Engineer: The target is the Lj965 prophage protein, or possibly one domain of it: MTTIIGFEEYFSKIERKNCMRLIPVKQATTLLKRICNDKSKYREIKLLTAKKGRSITVKNNGIELTLIENGYLHFSKNYSLKEISTCRHAVQAAFRKEFPRSNRAYLMTVLE

The starting binder is this antibody Fv: VH: DVQLQESGPSLVKPSQTLSLTCSVTGDSVSRRVWSWIRKFPGNRLEYMGYVTPLGETGYNPSLKSRISITRDTSKNQYYLDLNSVTTEDTATYYCANKSLRYWGQGTLVTVSA VL: DIVLTQSPATLSVTPGNSVSLSCRASQSIENYLHWYQQKSHESPRLLIKYASVLLSGIPSRFSGSGSGTDFTLSINSVETEDFGMYFCQQGAQLLLTFGGGTKLEIK

Predicted structure:
């Protein structure tokens, strides 16, 4: 538990609120693969269905990847970035589950 | 990938306004927080300020009434204006993203009569 | 303002030896301390974020430790490409500040 909200954390919230755009699902799957890497330029990717009823959020802190599902399932789980294949499998499975017939998804990103 | 590049004059006379441009490729100026930093002779780094996706700015208090950071989202550029410069403003100026992970190459601006 | 004090100002080392660089903050910044390398005529290069998280692509001989007010950057077995300036930077406030730097030079 931290009592200081740092510069990066403060402005990442502002970027998330103001960075939403609609993208093709194919582009979404490419971005999800990219964040599952300790070299990723993304700190966070959030995807919402076109009606915004379901979402997945993927956070990357350089050591662990946090996958958050909020739709058919409601959970959060951490994965080690040392095991990239496991991360990608988990994220892709979550995306297929929450976005089974989607052509487009709303995207929010935070860059490192 | 995200790339930033500073441009502008390398020589500015005292009392004039120093004006620099940061051109951004690989991301949208309208969607992120962007920064200006400078490095003085003698290797001292100073954070100058930022502009947000809402166009709101925050400035180093030491520069408060002299600094302006603006954007042109149609050109994917953001700008630094520093008014009423003196020789103390001679520095290498950098644009950078929010986290200071991605920097431009830097541009030396000399303030001299 | 949060003042970051780096020591020593200059550190002379023979390649192959290990070194530690110090950064001290005037007040607690928790883990909001980041380390940069800057070589002549280059832009700063982020090495370590949040005191201890090594950025991808940075050699494993670099490591960081500390929290609160006392922070250390360590380089095991210095290589010739490591010579240059090292800066710490705090991100605990909206006004970001940098340390005065440590020059790492060949002995």
């Amino acid at each position: 538990m931290t009592t200081i909200i740092g510069f990066e954390e403060y402005f990442s919230k502002i970027e998330r609120k103001n960075c939403m755009r609609l993208i093709p699902v194919k582009q979404a799957t490419t971005l999800l693969k990219r964040i599952c890497n300790d070299k990723s330029k993304y700190r966070e990717i959030k995807l919402l269905t076109a009606k915004k009823g379901r979402s997945i959020t993927v956070k990357n802190n350089g050591i662990e990847l946090t996958l958050i599902e909020n739709g058919y399932l409601h959970f959060s789980k951490n994965y080690s970035l040392k095991e990239i294949s496991t991360c990608r499998h988990a994220v892709q499975a979550a995306f297929r589950k929450e976005f089974p017939r989607s052509n487009r998804a709303y995207l929010m990103t935070v860059l490192e | 990938d995200v790339q930033l590049q500073e441009s502008g004059p390398s020589l500015v006379k005292p009392s004039q306004t120093l004006s620099l441009t940061c051109s951004v490729t690989g991301d949208s100026v309208s969607r992120r927080v962007w920064s200006w930093i400078r490095k003085f002779p003698g290797n001292r780094l100073e954070y100058m300020g930022y502009v947000t996706p809402l166009g709101e700015t925050g400035y180093n208090p030491s520069l408060k009434s002299r600094i302006s950071i603006t954007r042109d989202t149609s050109k994917n550029q953001y700008y630094l204006d520093l008014n009423s410069v003196t020789t103390e403003d001679t520095a290498t100026y950098y644009c950078a993203n929010k986290s200071l992970r991605y920097w431009g190459q830097g541009t030396l601006v000399t303030v001299s009569a | 303002d949060i003042v970051l004090t780096q020591s020593p100002a200059t550190l002379s080392v023979t390649p192959g030896n290990s070194v530690s660089l110090s950064c001290r903050a005037s007040q607690s910044i928790e883990n909001y301390l980041h380390w940069y390398q800057q070589k002549s005529h280059e832009s700063p290069r982020l090495l370590i974020k949040y005191a201890s998280v090594l950025l991808s692509g940075i050699p494993s001989r670099f490591s960081g430790s500390g929290s609160g007010t006392d922070f250390t950057l360590s380089i095991n077995s210095v290589e010739t490409e490591d010579f240059g300036m090292y800066f710490c930077q705090q991100g605990a406030q909206l006004l970001l500040t940098f340390g005065g730097g440590t020059k790492l030079e060949i002995k």

What is the site like?

Analyst: On the target, a helix presents Phe7, Phe11 and Ile14 beside acidic Glu8 and Glu15. The site also includes loops around Ile4 and Lys41, and the stretch from Thr109 to Glu112. Numbering is sequential along each chain. All structures and binding outcomes here are computed, not measured.

Engineer: What about methionine in place of heavy-chain Tyr102, with glutamate and isoleucine in place of light-chain Gln93 and Leu94?

Analyst: The calculation disfavors this candidate. Leu94 in CDR-L3 rests against target Phe7, Tyr10 and Phe11, while the other two positions hardly reach the target. Isoleucine's branching may fit that aromatic patch poorly, but no reliable pose emerges to show it.

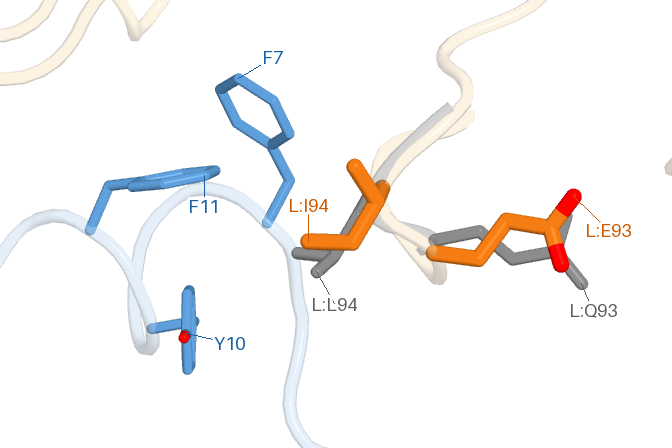
Light-chain Gln93 and Leu94 (gray) become glutamate and isoleucine (orange) near target Phe7, Tyr10 and Phe11 (blue). Dashes in these pictures mark polar contacts in a single prediction; a bond that most other predictions lack is treated as absent in the text.

Engineer: And asparagine, isoleucine and asparagine in place of heavy-chain Pro53, Leu54 and Lys98?

Analyst: That is disfavored too, with no dependable structure. Lys98 in CDR-H3 forms salt bridges to target Glu8 and Glu15, which neutral asparagine cannot keep. The two CDR-H2 substitutions, near target Asn18, could also be responsible.

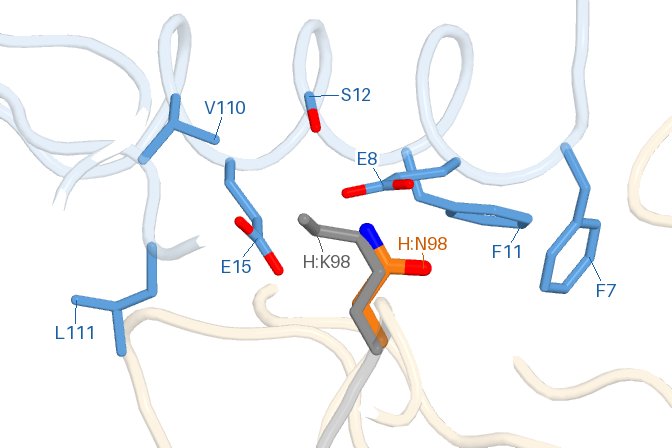
Asparagine replaces heavy-chain Lys98 near target Glu8, Phe11 and Glu15.

Engineer: Glycine in place of light-chain Leu96?

Analyst: The calculation is indifferent, so the parent sequence stays. This CDR-L3 position gives up most of its contact with target Phe7. New contacts elsewhere, including heavy-chain Thr52 against target Ile14, may compensate.

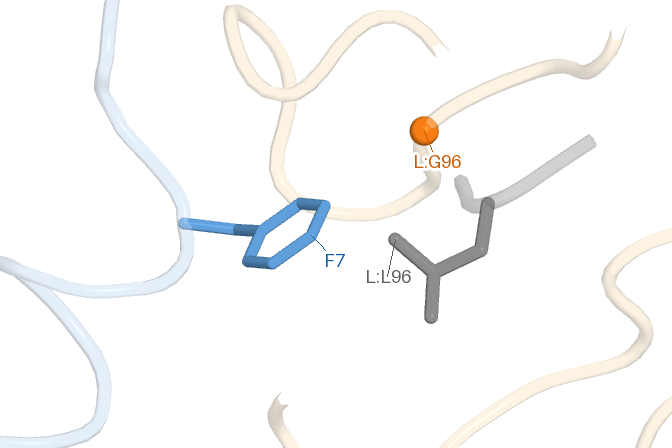
Glycine replaces light-chain Leu96 beside target Phe7.

Engineer: How about phenylalanine, methionine and phenylalanine in place of light-chain Ile29, Ala92 and Leu96?

Analyst: They come out about level and are not kept. Phe29 finds no steady partner, Met92 makes a backbone hydrogen bond with target Phe7, and Phe96 reaches beyond target Phe7 to Glu8 and Phe11. Some heavy-chain packing on that helix disappears, perhaps cancelling the gains.

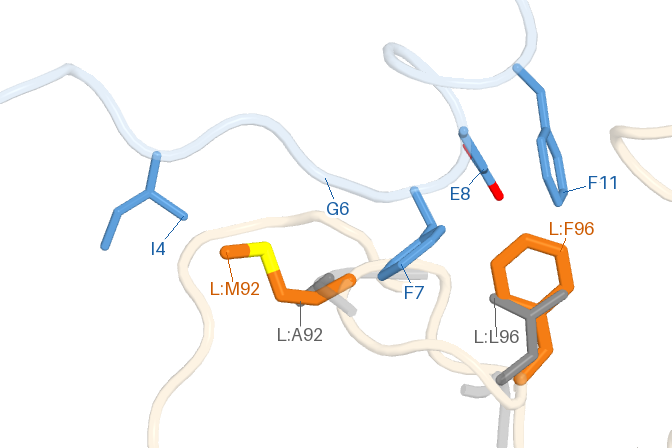
Methionine and phenylalanine replace light-chain Ala92 and Leu96 near target Phe7, Glu8 and Phe11.

Engineer: Histidine and aspartate in place of heavy-chain Lys98 and Tyr102, plus alanine in place of light-chain Glu30?

Analyst: This candidate is disfavored, and its pose is uncertain. Mostly neutral histidine would poorly replace lysine's salt bridges, and aspartate brings negative charge near target Glu112. Alanine cannot make Glu30's hydrogen bonds to target Thr2, Thr3 and Ile4. Any of these might matter.

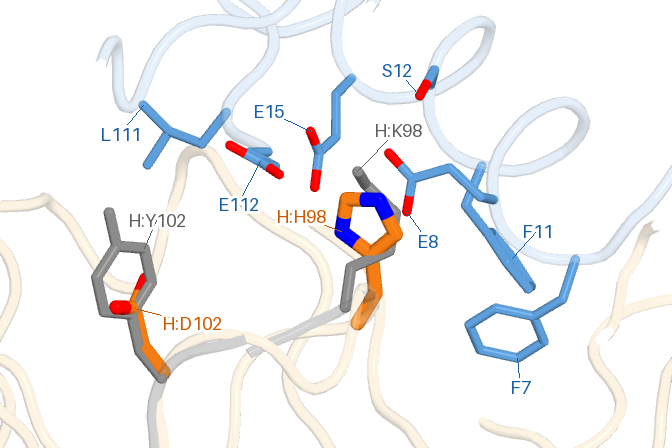
Histidine and aspartate replace heavy-chain Lys98 and Tyr102, overlaid on the parent pose near target Glu8, Glu15 and Glu112.

Engineer: What does phenylalanine in place of light-chain Tyr32 do?

Analyst: It is neither favored nor disfavored, and tyrosine stays. The CDR-L1 ring still lies against target Ile4 and Gly6 but loses its hydrogen bonds to their backbone, suggesting that the hydroxyl adds little.

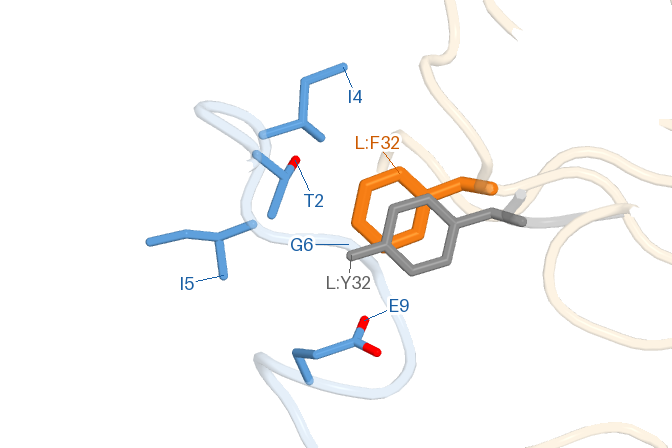
Phenylalanine replaces light-chain Tyr32 beside target Ile4 and Gly6.

Engineer: Valine in place of light-chain Tyr50?

Analyst: The calculation disfavors it. This CDR-L2 tyrosine touches target Glu9 and hydrogen bonds to it. Valine is short and nonpolar, so it probably loses both interactions, though its placement is unresolved.

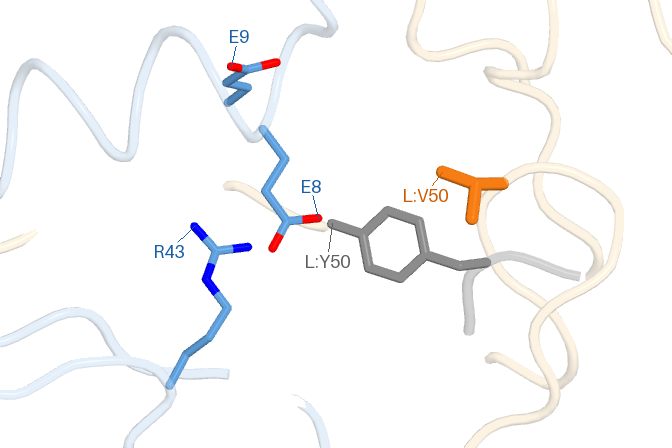
Valine replaces light-chain Tyr50 near target Glu8, Glu9 and Arg43.

Engineer: Glutamine in place of heavy-chain Arg101, with arginine and phenylalanine in place of light-chain Ala92 and Leu94?

Analyst: That combination is strongly disfavored and yields no trustworthy pose. Arg101 lies against target Glu112, where positive charge should suit. The larger CDR-L3 side chains may also crowd the target between Ile4 and Phe11, but the effects cannot be separated.

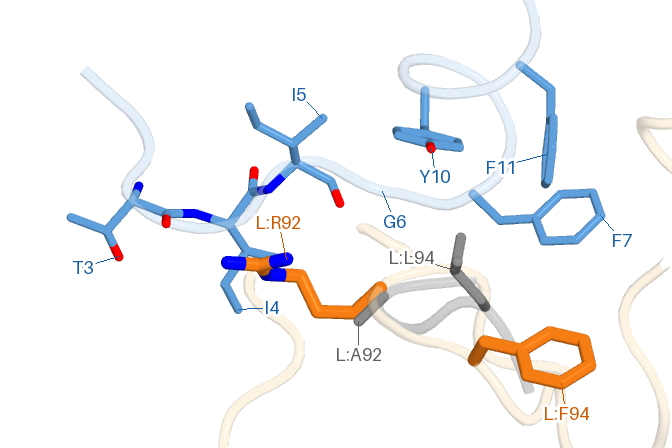
Arginine and phenylalanine replace light-chain Ala92 and Leu94, overlaid on the parent pose near target Ile4, Phe7 and Phe11.

Engineer: And aspartate in place of heavy-chain Ser99?

Analyst: It is disfavored by the calculation. This CDR-H3 serine hydrogen bonds to the backbone of target Glu112. The new geometry is uncertain, but a carboxylate near target Glu8 and Glu112 would plausibly be repelled.

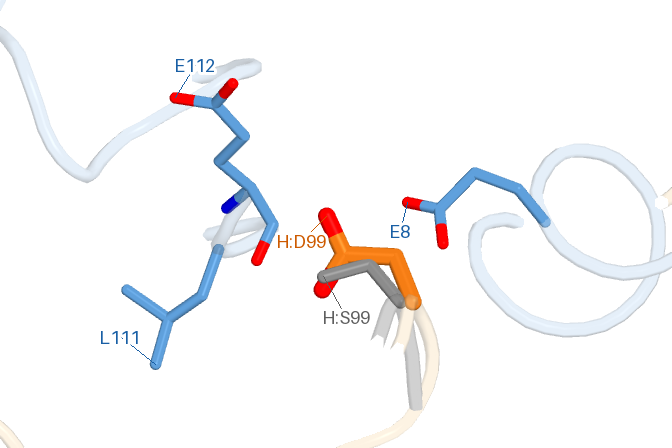
Aspartate replaces heavy-chain Ser99, overlaid on the parent pose near target Glu8, Leu111 and Glu112.

Engineer: Threonine in place of heavy-chain Leu54?

Analyst: The calculation favors it, and this becomes the parent sequence. Leucine leans on target Asn18, whereas threonine only grazes it. Elsewhere, heavy-chain Val2 and Tyr102 gain contact with target Leu111. A small polar residue may suit this CDR-H2 position, though the local contacts do not explain the gain.

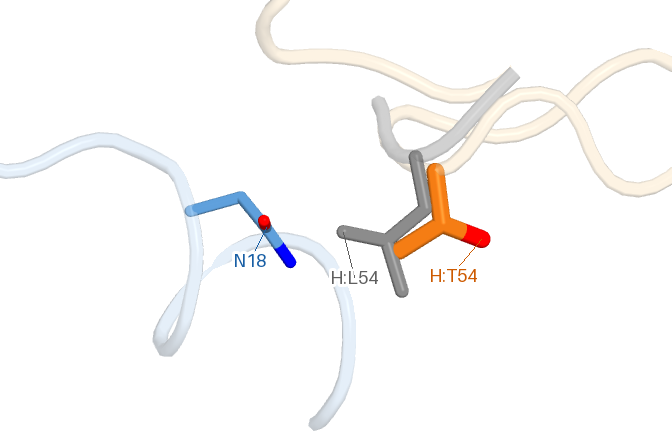
Threonine replaces heavy-chain Leu54 beside target Asn18.

Engineer: What about tyrosine in place of heavy-chain Arg32?

Analyst: That is favored and carried forward. In the parent sequence, this CDR-H1 arginine forms a salt bridge with target Glu15 and hydrogen bonds to target Thr109. Tyrosine gives up the bridge, keeps one bond to Thr109 and lies against Glu15 and Leu111. Its ring may better suit this partly hydrophobic surface. Heavy-chain Asp27 also gains a salt bridge to target Lys41.

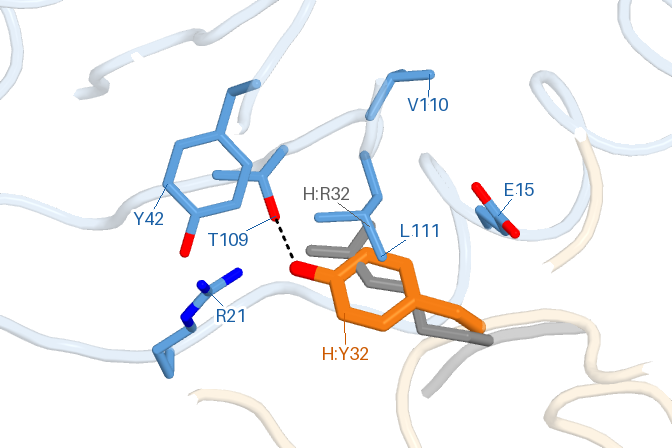
Tyrosine replaces heavy-chain Arg32 among target Glu15, Thr109 and Leu111.

Engineer: Threonine and alanine in place of heavy-chain Gly26 and Lys98, with tyrosine in place of light-chain Leu96?

Analyst: The calculation favors this candidate, and all three join the parent sequence. Thr26 loses glycine's backbone hydrogen bond to target Lys41. Ala98 sheds lysine's bonds to target Ser12 and Glu15, touching only Phe11, while Tyr96 extends from target Phe7 to Phe11 as well. A small residue and a larger ring may share that aromatic patch well, but no substitution can be credited alone.

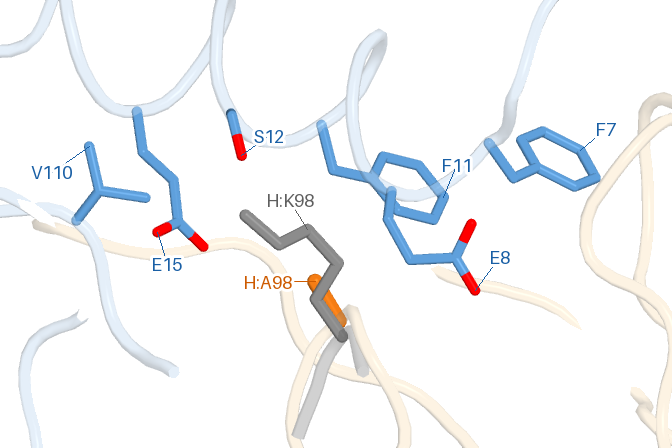
Alanine replaces heavy-chain Lys98 near target Phe7, Phe11 and Glu15.

Engineer: What if arginine returns in place of heavy-chain Tyr32?

Analyst: The reversal is strongly disfavored. Arginine regains the salt bridge to target Glu15, but neighboring heavy-chain Arg31 loses its backbone hydrogen bond to target Asn18 and its contact with target Arg21. The fit of the whole loop seems to matter more than one charge pair.

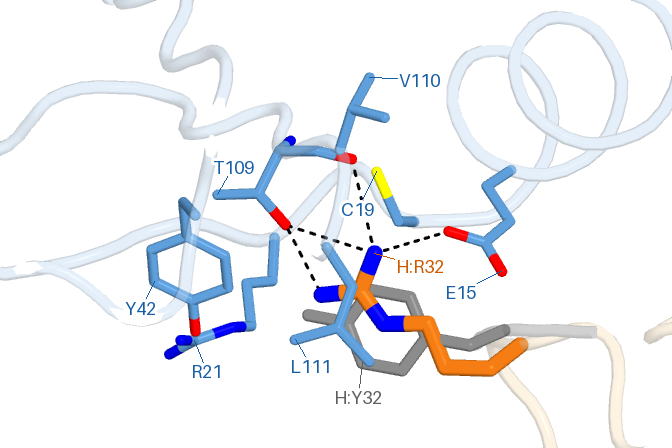
Arginine replaces heavy-chain Tyr32 near target Glu15, Arg21 and Thr109.

Engineer: Glycine, alanine and serine in place of heavy-chain Ser30, Tyr32 and Arg101?

Analyst: These are disfavored by a wide margin, with no settled pose. Ser30 only brushes target Asn18, but Tyr32 covers target Glu15, Thr109 and Leu111, and Arg101 meets target Glu112. Shortening both probably strips away useful packing, and glycine may loosen the loop.

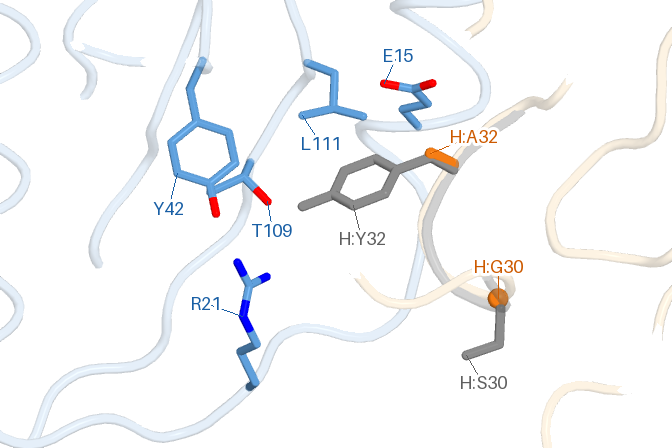
Glycine and alanine replace heavy-chain Ser30 and Tyr32, overlaid on the parent pose near target Glu15, Thr109 and Leu111.

Engineer: And glutamate in place of light-chain Tyr32?

Analyst: The calculation strongly disfavors it and cannot place it reliably. Tyrosine lies against target Ile4 and Gly6. Since phenylalanine is tolerated in the earlier candidate, the likely problem is losing the ring, adding an acid near target Glu8 and Glu9, or both.

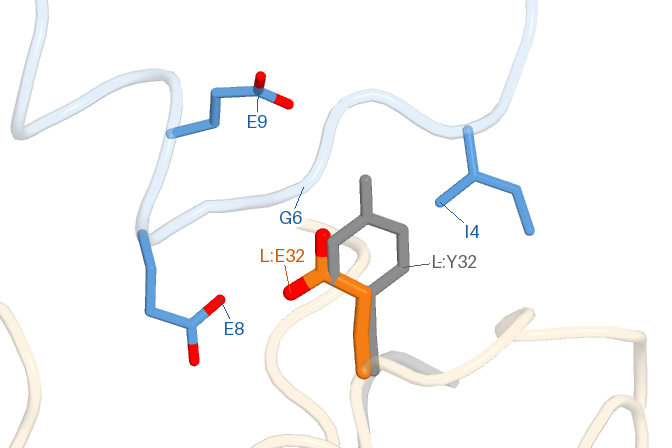
Glutamate replaces light-chain Tyr32, overlaid on the parent pose near target Ile4, Gly6, Glu8 and Glu9.

Engineer: Which sequence is best overall?

Analyst: The one with heavy-chain Thr26, Tyr32, Thr54 and Ala98 and light-chain Tyr96. It is strongly favored over the start, with a confidently predicted interface: VH: DVQLQESGPSLVKPSQTLSLTCSVTTDSVSRYVWSWIRKFPGNRLEYMGYVTPTGETGYNPSLKSRISITRDTSKNQYYLDLNSVTTEDTATYYCANASLRYWGQGTLVTVSA VL: DIVLTQSPATLSVTPGNSVSLSCRASQSIENYLHWYQQKSHESPRLLIKYASVLLSGIPSRFSGSGSGTDFTLSINSVETEDFGMYFCQQGAQLLYTFGGGTKLEIK

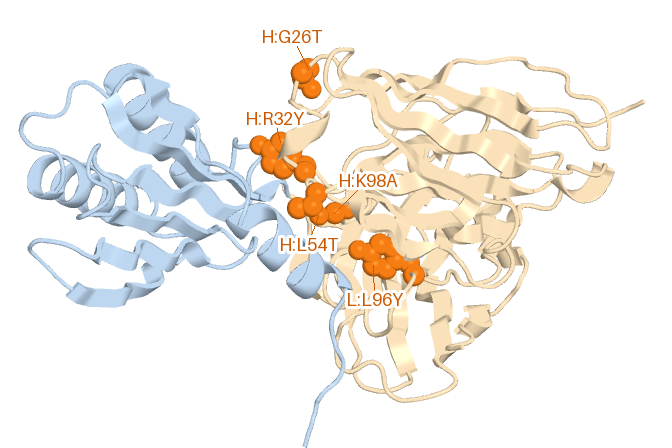
The final complex shows the target in pale blue, the binder in pale orange and the substituted side chains as orange spheres.

Engineer: So what does this target want from a binder?

Analyst: The predictions favor tyrosine at heavy-chain position 32, against target Glu15, Thr109 and Leu111, and an aromatic ring at light-chain position 32, over target Ile4 and Gly6. Around target Phe7 and Phe11, they favor small heavy-chain Ala98 with aromatic light-chain Tyr96, although that pair is assessed only alongside heavy-chain Thr26. They prefer threonine to leucine at heavy-chain position 54, and tyrosine to valine at light-chain position 50.

They also support keeping heavy-chain Ser99 by target Glu112 and, less certainly, heavy-chain Arg101 and light-chain Leu94, which change only in combinations. They disfavor new acids near the target's glutamates, and trading heavy-chain Tyr32 for a salt bridge.